# Mutating a nanobody against a Nudix hydrolase domain

The target was a Nudix hydrolase domain-containing protein from Candidatus Falkowbacteria.

Target sequence: MKENLTKVAFVYLQKDNKVLLLQEGGQLALGLWCVPGGHVDEGESFEQAAIRETVEESGYQVSLEKIIYQSLISNTEYKGGPRDTKEVELVIFKGVIIGGELKIDDQALDLKWFTKEEATKLPLRWGLLKNLILNN

Starting nanobody sequence: QVQLVESGGGLVQAGGSLRLSCAASGFTGDIDLLAWYRQAPGKEREWVAAIPVRPDRIKYADSVKGRFTISRDNAKNTVYLQMNSLKPEDTAVYYCYVVEDEDYWGQGTQVTVSA

All structures and outcomes here were computed rather than measured, so read every effect on binding as a prediction.

1. With D101S in CDR3, the binder was predicted to perform like the starting design, which remained the reference. Aspartate and serine both only grazed target K121, L122 and P123, suggesting that the negative charge contributed little here.

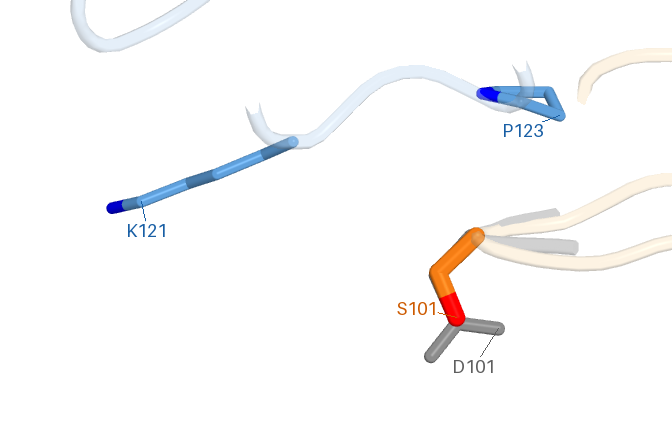
D101S, with the old side chain in gray, the new one in orange, and target K121 and P123 in blue. Throughout, dashed lines are the polar contacts of just the one model drawn; the discussion ignores those that don't recur across predictions.

2. Following Y97L in CDR3, the modelled complex was less stable. The tyrosine had hydrogen-bonded to the backbone of target L30, which a leucine side chain cannot do. That loss may have mattered, but the variant could not be placed reliably on the target.

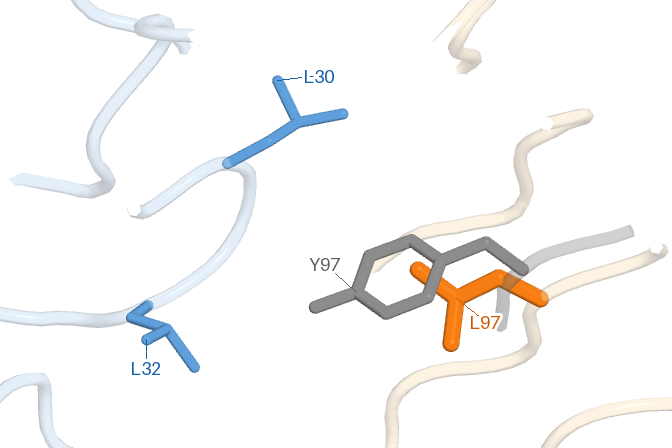
Y97L beside target L30 and L32.

3. E100Y, also in CDR3, raised the predicted affinity, and this variant became the reference. Both residues merely brushed target P123, so the contacts did not explain the gain.

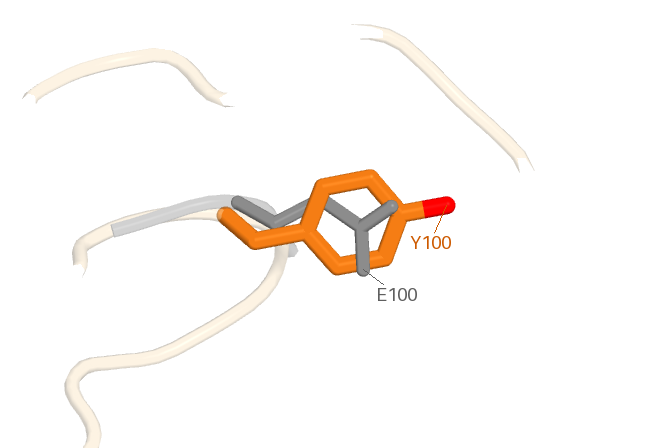
E100Y, with no target residue near enough to be drawn.

4. Per the model, D32V+Y97R+V99D+D101Y greatly impaired recognition of the target. In the reference, binder D32 in CDR1 hydrogen-bonded to target Q23 and W33, binder Y97 engaged target L30, and binder V99 rested against target G31 and P123. The variant had no dependable binding mode. Losing hydrogen bonds and putting charges against nonpolar surface were plausible causes, but no single mutation could be blamed.

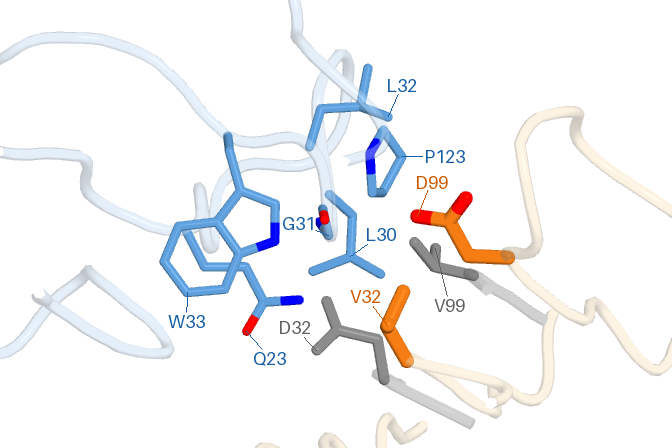
V99D and D32V among target Q23, L30, G31, L32, W33 and P123.

5. When Y100F was assessed, the binder was predicted to match the reference, and tyrosine stayed. Phenylalanine made the same glancing contact with target P123, so the hydroxyl appeared unnecessary for the earlier gain.

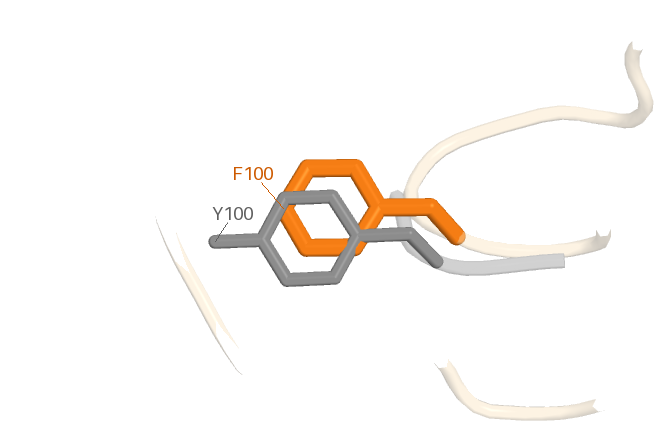
Y100F, with no target residue within drawing distance.

6. After Y97F, the computed complex was far less stable. Tyrosine had both leaned on target L30 and hydrogen-bonded to its backbone, whereas the variant found no convincing placement. Phenylalanine keeps the ring and lacks only the hydroxyl, which pointed to the hydrogen bond as the important feature.

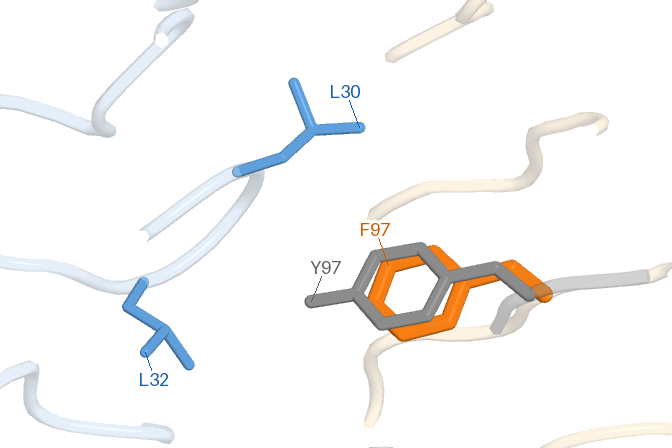
Y97F next to target L30 and L32.

7. Next came Y97I, which sharply lowered the predicted affinity relative to the reference. The binder's position on the target again became uncertain. Like leucine and phenylalanine, isoleucine offers no side-chain hydrogen bond to target L30, so hydrophobic character alone seemed insufficient.

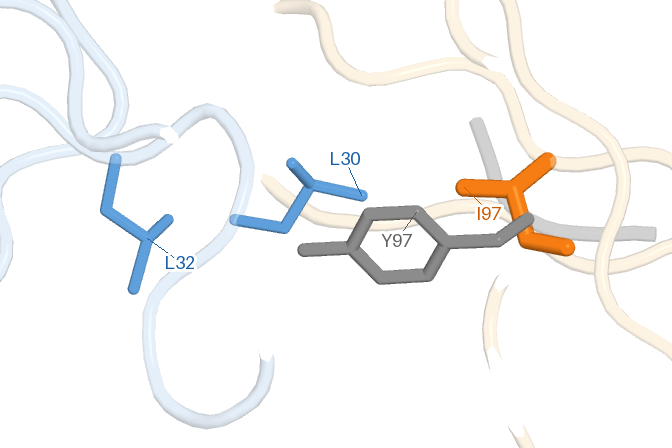
Y97I with target L30 and L32.

8. According to the model, D101E impaired recognition. Glutamate skimmed target L122 and P123 just as aspartate had, leaving the decline unexplained by contacts. Since serine had been tolerated, length may have mattered more than charge.

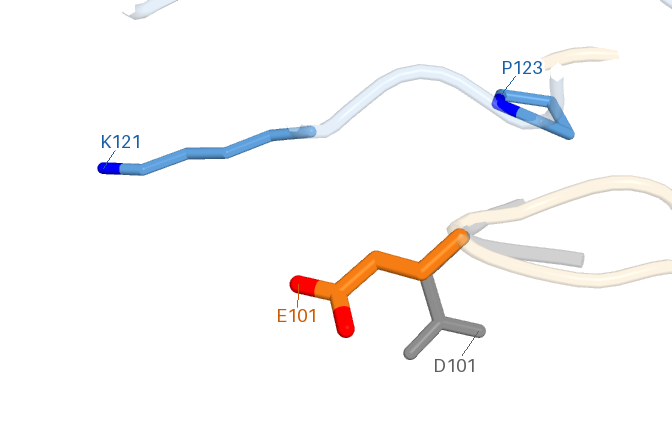
D101E near target K121 and P123.

9. With V99I, the binder was predicted to underperform the reference. Isoleucine still sat against target G31 and P123, but binder L33 lost its packing against target L109, and binder Y37 and Y97 lost their hydrogen bonds to the backbone of target Q27 and L30, respectively. One extra carbon may have nudged the binder enough to disturb contacts elsewhere.

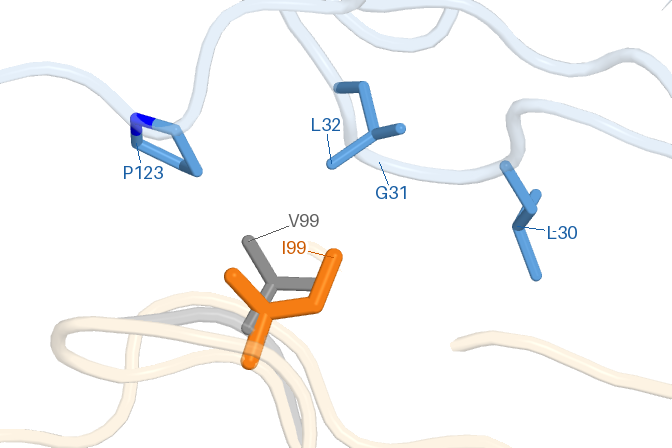
V99I with target L30, G31, L32 and P123.

10. Following P55S in CDR2, the modelled complex was more stable, and this variant, carrying E100Y too, became the reference. Proline had made no lasting contact, while serine hydrogen-bonded to the backbone of target L109 and packed against target D110. Binder D32, W47 and R54 gained contacts with target P123, G25 and W33, respectively, although R54 lost its packing and salt bridge with target D110. Serine's ability to donate a hydrogen bond, or its freer backbone, may have let the loop settle better.

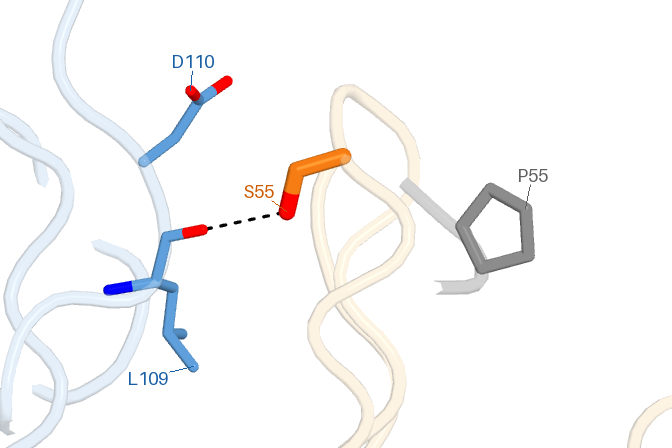
P55S beside target L109 and D110, with the old binder laid onto the new pose.

11. The combination S55Y+R57K+K59S+E102V lowered the expected affinity by a wide margin. In the reference, binder S55, R57 and K59 had together hydrogen-bonded to the target backbone at D105, D106, A108 and L109, while binder E102 hardly reached the target. No trustworthy pose emerged for the variant. Lysine keeps arginine's charge but lacks its broad guanidinium group, and serine has much less reach than lysine, so disruption of this network was a reasonable, if unisolated, explanation.

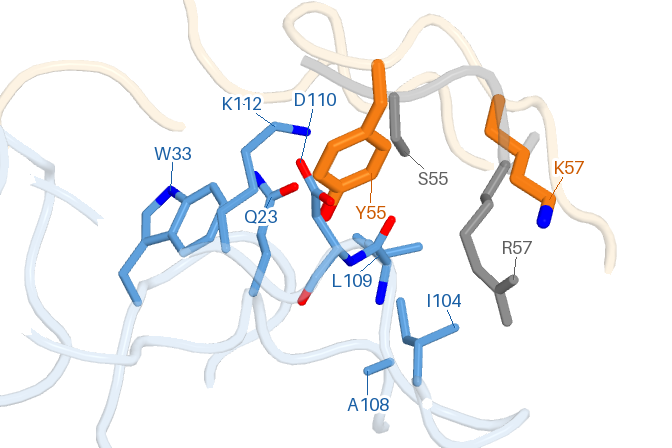
R57K and S55Y near target I104, A108, L109 and D110, with the variant laid onto the earlier design's pose.

12. Per the model, P52S in CDR2 severely impaired recognition. Proline's packing against target L109 gave way to a serine hydrogen bond with target Q23. Meanwhile, the backbone of binder R54 lost its hydrogen bond to target K112, and binder R57 lost those to the backbone of target D105 and D106. In this background, the new bond apparently could not offset the losses along the loop.

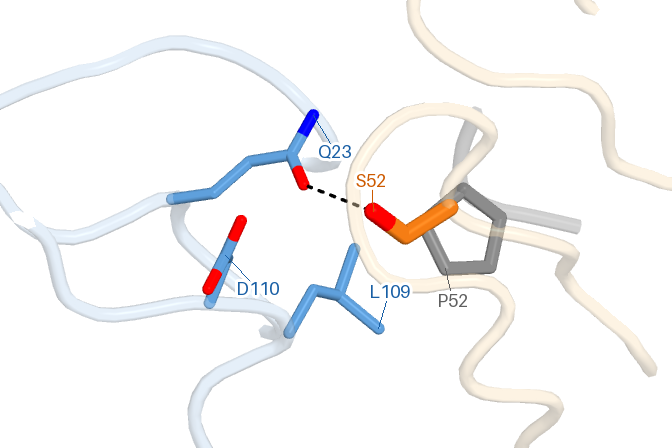
P52S with target Q23, L109 and D110.

13. When L33P+A35E+Y97F+D101E was assessed, the binder was predicted to fall far short of the reference. Binder L33 in CDR1 had nestled against target L30, G31 and L109, with binder A35 just reaching target L30. The variant could not be confidently positioned. Y97F and D101E had each been unfavorable alone, so any further cost from proline or a charge at 35 could not be separated out.

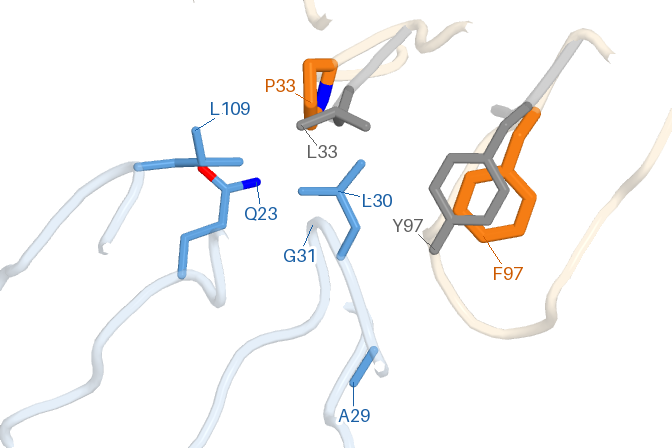
L33P and Y97F near target L30, G31 and L109, with the variant laid onto the earlier design's pose.

14. After L33Y, the computed complex was much less stable, with no well-defined arrangement. Leucine had fitted among target L30, G31 and L109, and tyrosine was perhaps too bulky or too polar for that nonpolar space.

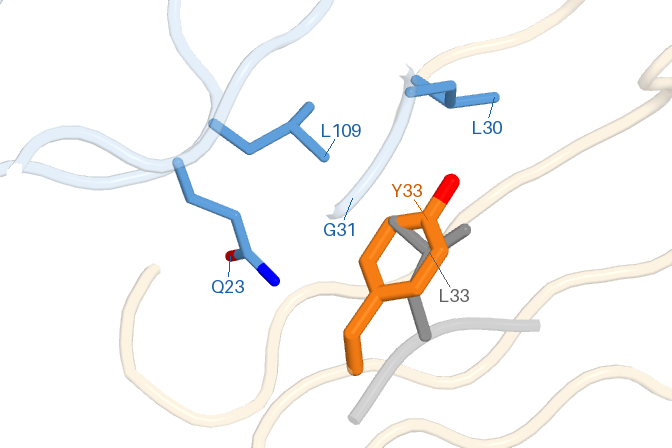
L33Y among target Q23, L30, G31 and L109.

15. D32H+P52S+D56G+I58T raised the predicted affinity, and all four mutations entered the reference. Binder H32 kept aspartate's hydrogen bond to target W33 and its packing against target P123, and bonded to target Q23 through its own backbone. Binder S52 now both hydrogen-bonded to target Q23 and packed against target L109, while binder positions 56 and 58 made no persistent contact before or after. Binder A50 gained packing against target L30, and binder R54 regained its salt bridge with target D110, though close to the like charge of target K112. Binder Y37 and W47 each lost a hydrogen bond to the target backbone, and binder E44 lost contact with target R83. Since P52S alone had fared poorly, its companions apparently accommodated or outweighed it.

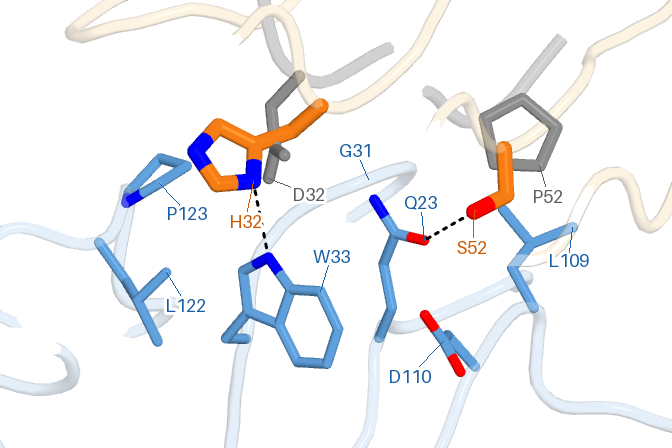
D32H and P52S with target Q23, W33, L109 and P123.

16. According to the model, H32L strongly impaired recognition. Leucine preserved the main-chain hydrogen bond to target Q23 and the packing against target P123, but lost the hydrogen bond to target W33. This suggested that the site needed a polar partner as well as packing.

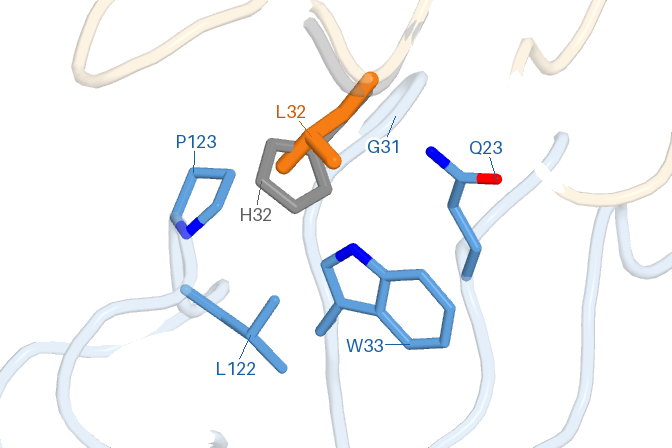
H32L beside target Q23, W33 and P123.

17. With the reversion H32D, the binder was predicted to perform far below the reference. Aspartate made the same kinds of contact as histidine, including the hydrogen bond to target W33, so that bond alone could not explain histidine's advantage. Binder R54 gained packing against target W33 but lost its salt bridge with target D110 and its packing against target K112. Histidine may have helped partly by leaving R54 free to pair with the target, where a negative charge at 32 could draw it away.

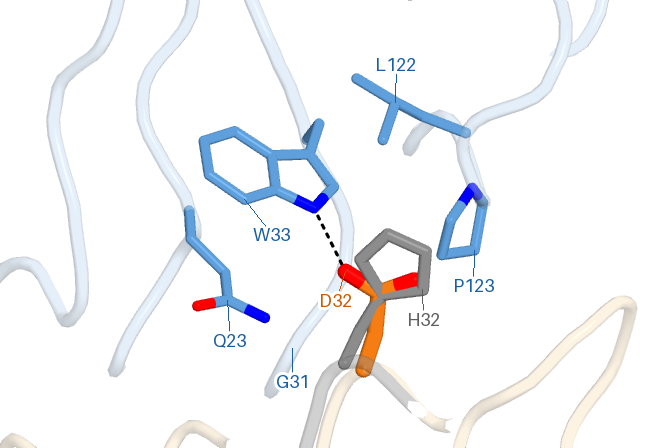
H32D beside target Q23, W33 and P123.

The best design overall was variant 15, which carried D32H+P52S+P55S+D56G+I58T+E100Y. It was predicted to bind far better than the starting nanobody, with a confidently modelled interface.

Final sequence: QVQLVESGGGLVQAGGSLRLSCAASGFTGDIHLLAWYRQAPGKEREWVAAISVRSGRTKYADSVKGRFTISRDNAKNTVYLQMNSLKPEDTAVYYCYVVYDEDYWGQGTQVTVSA

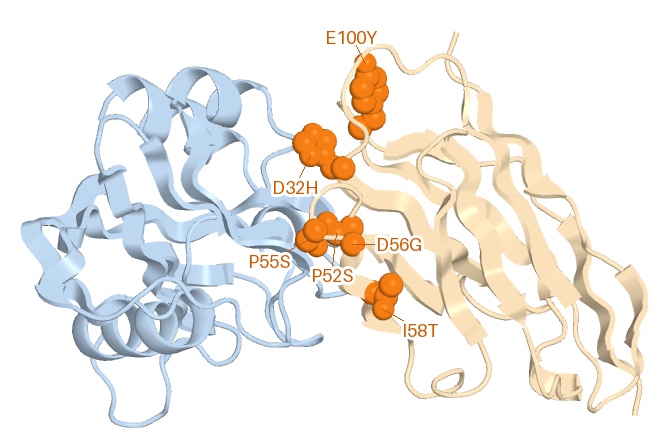
The final complex, with the target in pale blue, the binder in pale orange, and side chains that differ from the start as orange spheres.

Against this target, the predictions favored closely fitted nonpolar packing around target L30, G31 and P123, supplied by binder L33, A50 and V99 and framework Y37 and W47. Leucine at binder position 33 and valine at 99 did better than the larger residues tried. Tyrosine was preferred at 97 in every comparison, apparently for its hydroxyl, although it was not among the final design's main contacts.

They also favored hydrogen-bond donors in CDR2 facing the target backbone from D105 to L109: a small serine at binder position 55 and the long, basic R57 and K59. Beside these, binder R54 paired with target D110. In the final background, histidine was strongly preferred at binder position 32, against target Q23, W33 and P123. At the rim, binder position 100 favored an aromatic residue over glutamate, for reasons the contacts did not reveal.

The predictions argued against enlarging binder residues 33 and 99, replacing Y97, lengthening D101, or introducing P52S on its own. Several mutations kept or added a local contact while costing others elsewhere, so each was best judged across the whole interface.